Side-chain swaps in a minibinder against tRNA-guanine(15) transglycosylase

The target is tRNA-guanine(15) transglycosylase from the TACK group, possibly a single domain of it: MEKFVKLQQSLDALFGRGTSKFLPKDLDIELSRKTGRIRTVSHKGKLLCTLRINGSLAISINFAQTLLQSKTFKENCIEVNKDAAPFVMEGRSVFCKHVTWCGKNVKVSSDTPVLFENQVIAVGKAILSSKMISDLNLGVAIKVRDSLKSRKEKIVV

The starting design is a 92-residue minibinder: HSAGDEEQKRRFERLNRRFLRAQARFQRSGERTIPFLRKYKRRFKPILNRMNAVIERVEDPELKDELSAILQPNLIFADKVYEMLDEAKAAQ

A model of the two together, with the target as the first chain:
């Protein structure tokens, strides 16, 4: 259970207190052979997240959807308009002009779910902070890593 | 590229040189006072807006992507100046 508590602490540190409340209890945790640190976390054969070399978490679309039950977690997300949603589902980048709401915790390089009508349609890396996205409304906000329609049997990363 | 797209590309390049010159002046200076940070925030914003307006007028989608890729690091740098200004205001 030491690994479970460490994962809970990492989730709350990265995404806000209370986020880990929605972490399933029955986890399959793969450790790095080199460091002994958590590398991947799965639940009943479905990937939840990967711990990157730099210590950040890459969350899956399904896990992000589960974590949305936390209002604190939602502050790490962005919402897009109806016109952009189909293209983002296909894996295209999110432009600032398409963002209808941006959570205050979105920071450069943060793992950022993309929402449409309260559904996670993609996950990716924030290229700009919430303040820049809101003030300038210019350029790319999120570089999409994975999306609902572009997933083609992706294996645990 | 069309003749119109070549004109937009030249405009973009001129704007990018202006941004990079302002960035270099910012980086050479050690000053990080609120008036200084506010001055550079105000200097960067219209340049970035104009660079984006040029991209929007480009017709060739591959050229749009190329110019957008050049604009993005400038936005990231300006984001750092925004953060510095917010931190300086919070420390007052």
């Amino acid at each position: 259970m030491e690994k479970f508590v460490k994962l809970q602490q990492s989730l709350d540190a990265l995404f806000g207190r209370g986020t880990s409340k929605f972490l399933p209890k029955d986890l399959d945790i793969e450790l790095s052979r080199k460091t002994g640190r958590i590398r991947t976390v799965s639940h009943k054969g479905k990937l939840l997240c990967t711990l990157r070399i730099n210590g950040s978490l890459a969350i899956s679309i399904n896990f992000a959807q589960t974590l949305l039950q936390s209002k604190t977690f939602k502050e790490n997300c962005i919402e897009v308009n109806k016109d952009a949603a189909p293209f983002v589902m296909e894996g295209r980048s999110v432009f600032c002009k398409h963002v209808t709401w941006c959570g205050k915790n979105v920071k450069v390089s943060s793992d950022t779910p993309v929402l449409f009508e309260n559904q996670v349609i993609a996950v990716g890396k924030a290229i700009l902070s919430s303040k820049m996205i809101s003030d300038l409304n210019l350029g790319v906000a999120i570089k999409v890593r994975d999306s609902l329609k572009s997933r083609k049997e992706k294996i645990v990363v | 590229h069309s003749a119109g797209d070549e004109e937009q590309k030249r405009r973009f390049e001129r704007l990018n040189r202006r941004f990079l010159r302002a960035q270099a002046r910012f980086q050479r200076s050690g000053e990080r006072t609120i008036p200084f940070l506010r001055k550079y925030k105000r200097r960067f914003k219209p340049i970035l807006n104009r660079m984006n307006a040029v991209i929007e007028r480009v017709e060739d989608p591959e050229l749009k992507d190329e110019l957008s890729a050049i604009l993005q690091p400038n936005l990231i740098f300006a984001d750092k100046v925004y953060e510095m200004l917010d931190e300086a205001k919070a420390a007052q």

Every structure and binding outcome here is a computed prediction, untested by experiment.

1. Problem: In the starting binder, L48 on helix 2 grazes target L136 and L138. On helix 3, L75 rests against target L128 and L138, while D79 hydrogen-bonds to target S129 and touches M132. Is L48F with L75E and D79T a predicted upgrade? Solution: No, a large downgrade. The variant cannot be placed reliably on the target. Putting a charge among leucines and shortening a hydrogen-bonding side chain could both be costly.

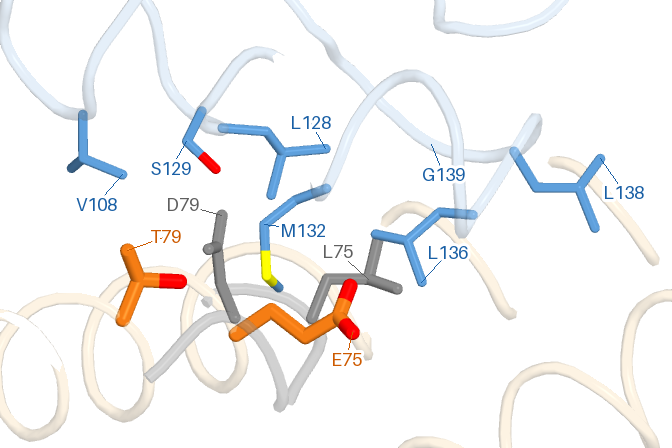
D79T and L75E near target L128, S129, M132 and L138, with old side chains gray, new ones orange and target residues blue. Each close-up shows one of several predicted models, with close polar atoms joined by dashes; only those that persist from model to model count as bonds in the text.

2. Problem: Binder K41 brushes target D135, K45 forms a salt bridge with it and touches target L136, and I76 lies against target I127. Is the K41Y, K45E, I76Y variant predicted to improve on the running best, still the starting design? Solution: No, a step backward. No dependable binding arrangement emerges. The swaps remove positive charges near target D135 and add a negative one, so repulsion is a plausible contributor.

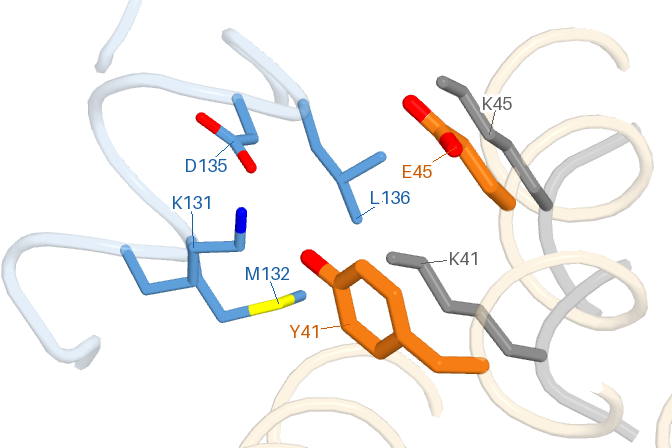
K45E and K41Y near target D135 and L136.

3. Problem: Binder N49 lightly touches target L136 and L138, and N52 leans on that same L138. On helix 3, Q72 contacts target I127 and V140, hydrogen-bonding to the latter's backbone. Are N49K, N52F and Q72F likely to reinforce the interaction? Solution: Yes, it is predicted to be greatly reinforced, and this variant becomes the running best. The binder shifts position. K49 meets target L138, F52 covers target L128 and G139, and F72 spreads over target V108, S109, K125 and I127. Binder K45 gains a hydrogen bond to the target D135 backbone and L75 reaches target M132, while D79 loses its bond to the target S129 backbone. Aromatic rings probably bury this largely nonpolar surface better than amides, though no single swap can claim the gain.

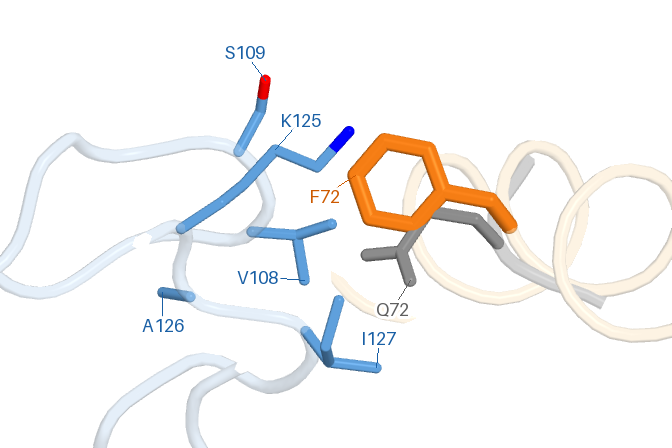
Q72F near target V108, S109, K125 and I127, with the old binder laid onto the new pose.

4. Problem: Binder K41 skims target D135, and L48 skims target M132. On helix 3, Y82 lies along target K131, M132 and D135, hydrogen-bonding to the aspartate. What is the predicted effect of K41A, L48F and Y82F on binding? Solution: Strongly negative. The complex has no trustworthy model. Phenylalanine lacks the hydroxyl that bonds to target D135, which may matter, as may extra bulk at binder position 48.

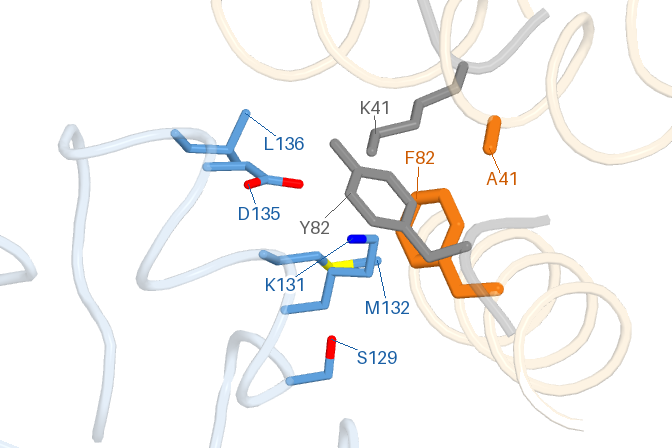
Y82F and K41A near target K131, M132 and D135.

5. Problem: Binder K45 pairs with target D135 and touches L136, E56 only grazes target F95, and F72 covers target V108, S109, K125 and I127. Do K45L, E56F and F72Q improve predicted binding? Solution: No, they make it worse. L45 keeps the packing but loses the salt bridge, F56 finds no lasting partner, and Q72 offers just a hydrogen bond to target S109. Binder K41 takes over the pairing with target D135, which apparently cannot make up for the losses.

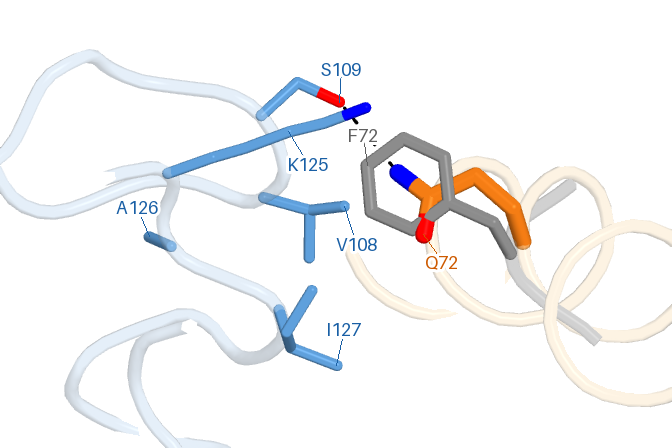
F72Q near target V108, S109, K125 and I127.

6. Problem: Binder Y82 sits against target K131 and M132 and hydrogen-bonds to D135, while its neighbor E83 forms a salt bridge with target K107. Is Y82M with E83Q a predicted upgrade? Solution: No, a steep downgrade. The binder's placement becomes uncertain. Methionine has neither ring nor hydroxyl, and glutamine has no charge, so the variant probably weakens helix 3's polar attachments.

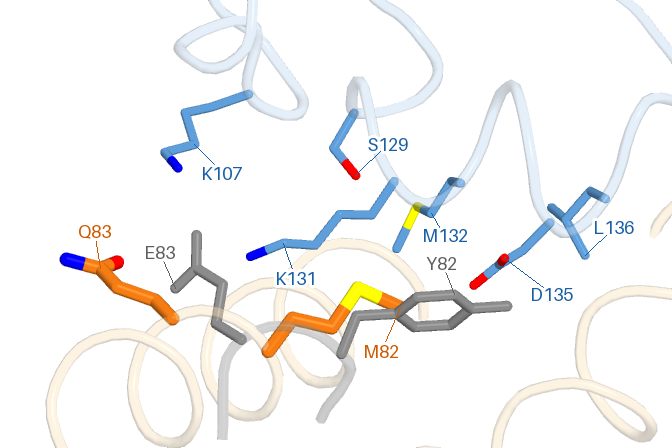
Y82M and E83Q near target K107, K131, M132 and D135.

7. Problem: Binder L75 nestles against target L128 and M132, A78 just reaches that methionine, and E83 pairs with target K107. Is the L75M, A78V, E83D variant expected to beat the running best? Solution: No, a big step backward. Yet M75 adds target V108 to its neighbors, V78 presses on target M132, and D83 bridges to target K107 and K131. The contacts do not explain the decline, a reminder that added contacts need not mean a better fit.

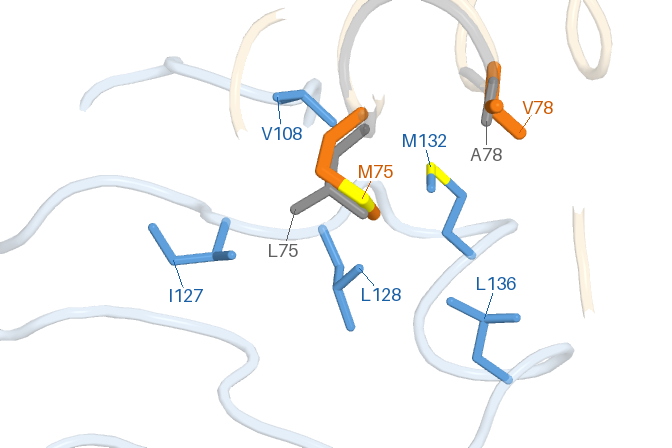
L75M and A78V near target V108, L128 and M132.

8. Problem: Binder K41 brushes target D135, V58 sits in a loop without a regular target partner, and L75 contacts target L128 and M132. Are K41R, V58T and L75A likely to reinforce the interaction? Solution: No, it is predicted to be badly undermined. R41 and T58 engage the target no more than before, while A75 only skims the surrounding nonpolar residues. Alanine probably leaves a gap that leucine fills.

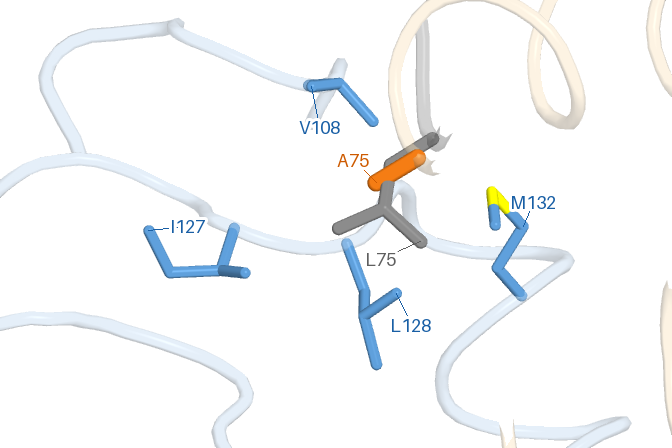
L75A near target V108, I127, L128 and M132.

9. Problem: On helix 3, binder P73 has no consistent contact with the target, and I76 rests on target V108. What is the predicted effect of P73K and I76F on binding? Solution: Positive, and both swaps carry forward into the new running best. K73 remains unengaged, and F76 still rests on target V108, so the contacts leave the gain unexplained. The ring may cover the valine more fully, or removing proline may steady the helix.

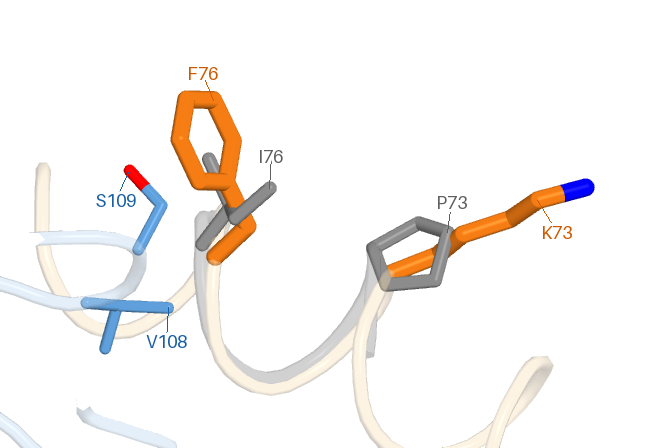
I76F and P73K near target V108 and S109.

10. Problem: Binder F52 lies over target L128 and G139, and L75 meets target L128 and M132. Do F52Y and L75V improve predicted binding? Solution: No, they make it much worse. Both keep their partners, and Y52 adds target L138. However, binder D79 loses a hydrogen bond to the target V108 backbone, and D86 loses packing against target K131. The added hydroxyl or the shorter valine may unsettle how helix 3 sits.

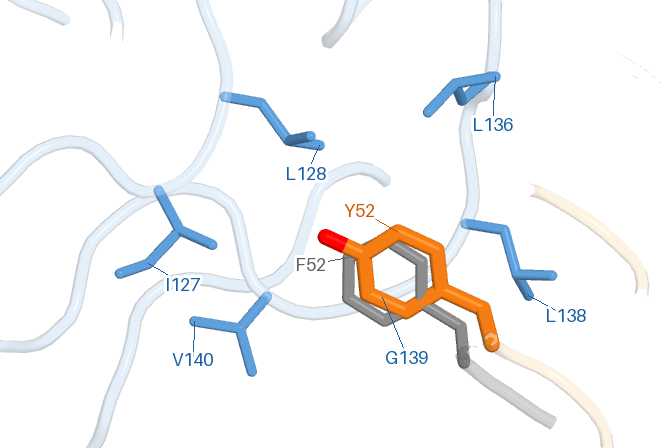
F52Y near target L128, L138 and G139.

11. Problem: Binder F72 spans target V108, S109, K125 and I127, while D86 touches target K131 and forms a salt bridge with it. Is F72Q with D86E a predicted upgrade? Solution: No, a major downgrade. E86 preserves the contact and the salt bridge, whereas Q72 exchanges broad packing for a hydrogen bond to target S109. Losing the ring is the likelier cause.

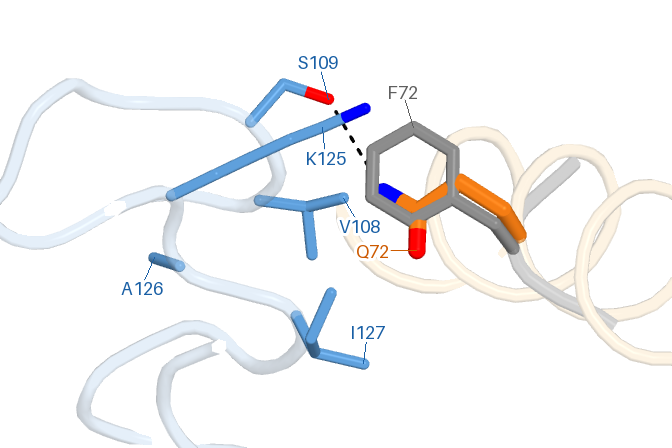
F72Q beside target V108, S109, K125 and I127.

12. Problem: Binder K39 and R43 on helix 2 have no stable target partners, and D86 pairs with target K131. Is the K39R, R43A, D86E variant predicted to improve on the running best? Solution: No, roughly equal, so the running best stands. R39 and A43 stay uninvolved, and E86 touches target K131 without the salt bridge. Glutamate seems tolerable here, which strengthens the case against F72Q in variant 11.

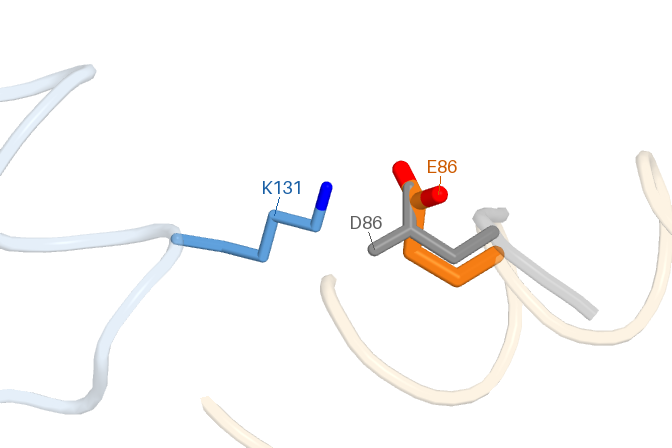
D86E beside target K131.

13. Problem: Binder F72 covers target V108, S109, K125 and I127, F76 also contacts V108, and E83 leans on target K107. Are F72Q, F76L and E83R likely to reinforce the interaction? Solution: No, it is predicted to be severely undermined. Q72 hydrogen-bonds to target S109 and K125, L76 stays on target V108, and R83 disengages. Hydrogen bonds again seem a poor substitute for the ring, and arginine may be repelled by target K107.

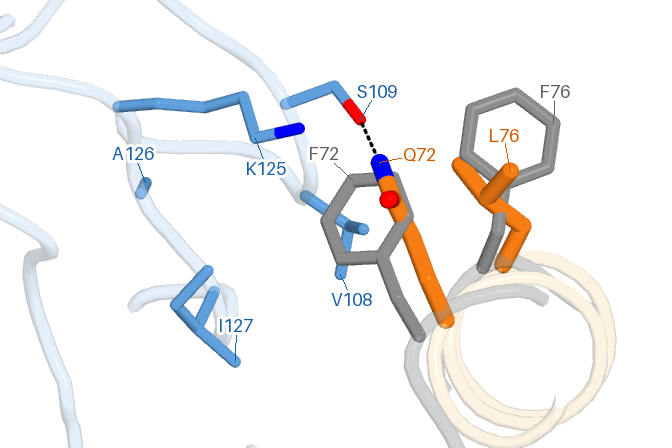
F72Q and F76L near target V108, S109, K125 and I127.

14. Problem: Binder F52 sits on target L128 and G139, F72 on target V108, S109, K125 and I127, and F76 on that same valine. What is the predicted effect of F52V, F72L and F76R on binding? Solution: Sharply negative. V52 contacts target L138 instead, L72 only brushes the old patch, and R76 touches target V108 while hydrogen-bonding to S109. Valine and leucine are nonpolar but smaller than phenylalanine, suggesting that size and shape matter too.

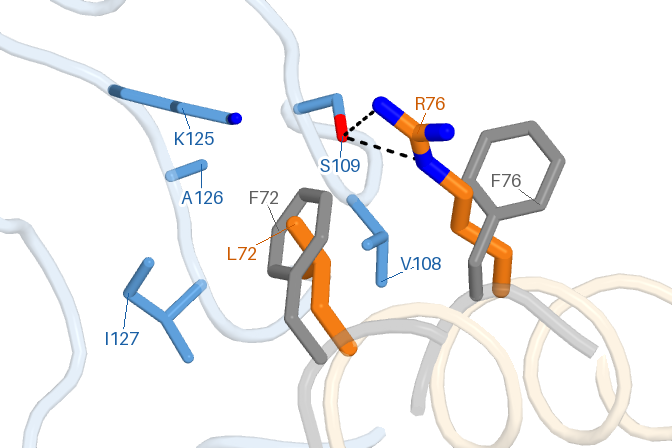
F72L and F76R near target V108, S109, K125 and I127.

15. Problem: Binder F52 contacts target L128 and G139, E83 touches target K107, and D86 pairs with target K131. Do F52Q, E83D and D86K improve predicted binding? Solution: No, they make it far worse. Q52 hydrogen-bonds to the target L138 backbone and D83 bridges to target K107, but the ring's packing is gone and K86 loses touch with the target. Uncovering target L128 and placing like charges together may both contribute.

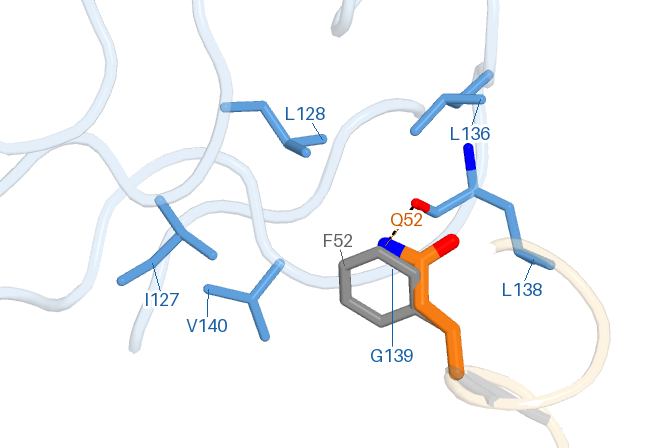
F52Q near target L128, L138 and G139.

16. Problem: Binder F72 lies across target V108, S109, K125 and I127. Further along helix 3, Y82 contacts target K131, M132 and D135, and E83 touches target K107. Is F72K with Y82R and E83R a predicted upgrade? Solution: No, a large downgrade. No reliable complex is found. The swaps remove aromatic packing and bring positive charge toward target K125, K131 and K107, all plausible penalties.

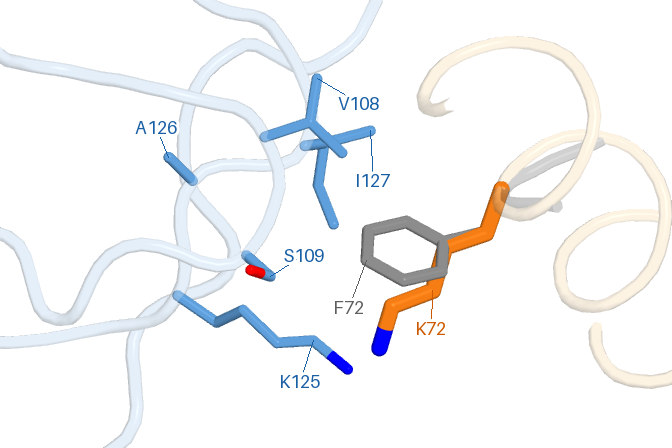
F72K near target V108, S109, K125 and I127, with the variant laid onto the earlier design's pose.

The best design overall is variant 9, which carries N49K, N52F, Q72F, P73K and I76F. Its interface is modelled with confidence, and it is predicted to bind far better than the starting design.

Its sequence is: HSAGDEEQKRRFERLNRRFLRAQARFQRSGERTIPFLRKYKRRFKPILKRMFAVIERVEDPELKDELSAILFKNLFFADKVYEMLDEAKAAQ

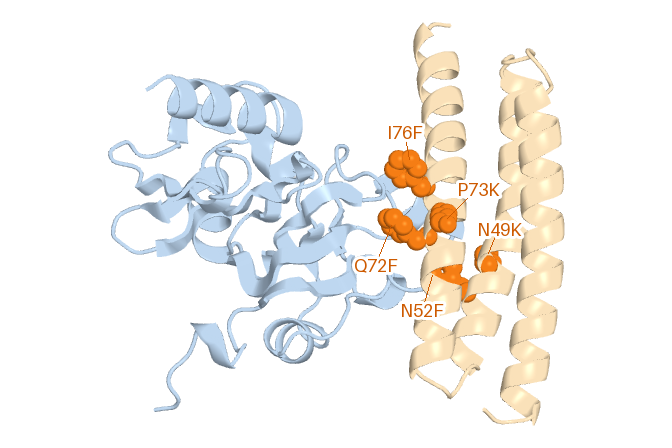
The final complex, with the target pale blue, the binder pale orange and side chains that differ from the start shown as orange spheres.

The predictions favor a nonpolar core flanked by matched polar groups, although every variant combines swaps, so individual preferences are inferences. The core has phenylalanine at binder position 52 over target L128 and G139, at 72 across target V108, S109, K125 and I127, and at 76 against target V108. Leucine at binder position 75 fits against target L128 and M132, and every variant replacing it fares much worse.

Around that core, the favored binder has K45 paired with target D135, K49 against target L138, and D79 hydrogen-bonded to target S129 and the V108 backbone. Binder Y82 supplies a ring for target K131 and M132 and a hydroxyl for D135, and no variant lacking it yields a reliable complex. Acidic side chains at binder positions 83 and 86 suit target K107 and K131.

The predictions argue against smaller or more polar replacements for binder F52, F72 and L75, against negative charge facing target D135, and against positive charge facing the target's lysines. They also discourage giving up broad aromatic packing to gain a hydrogen bond.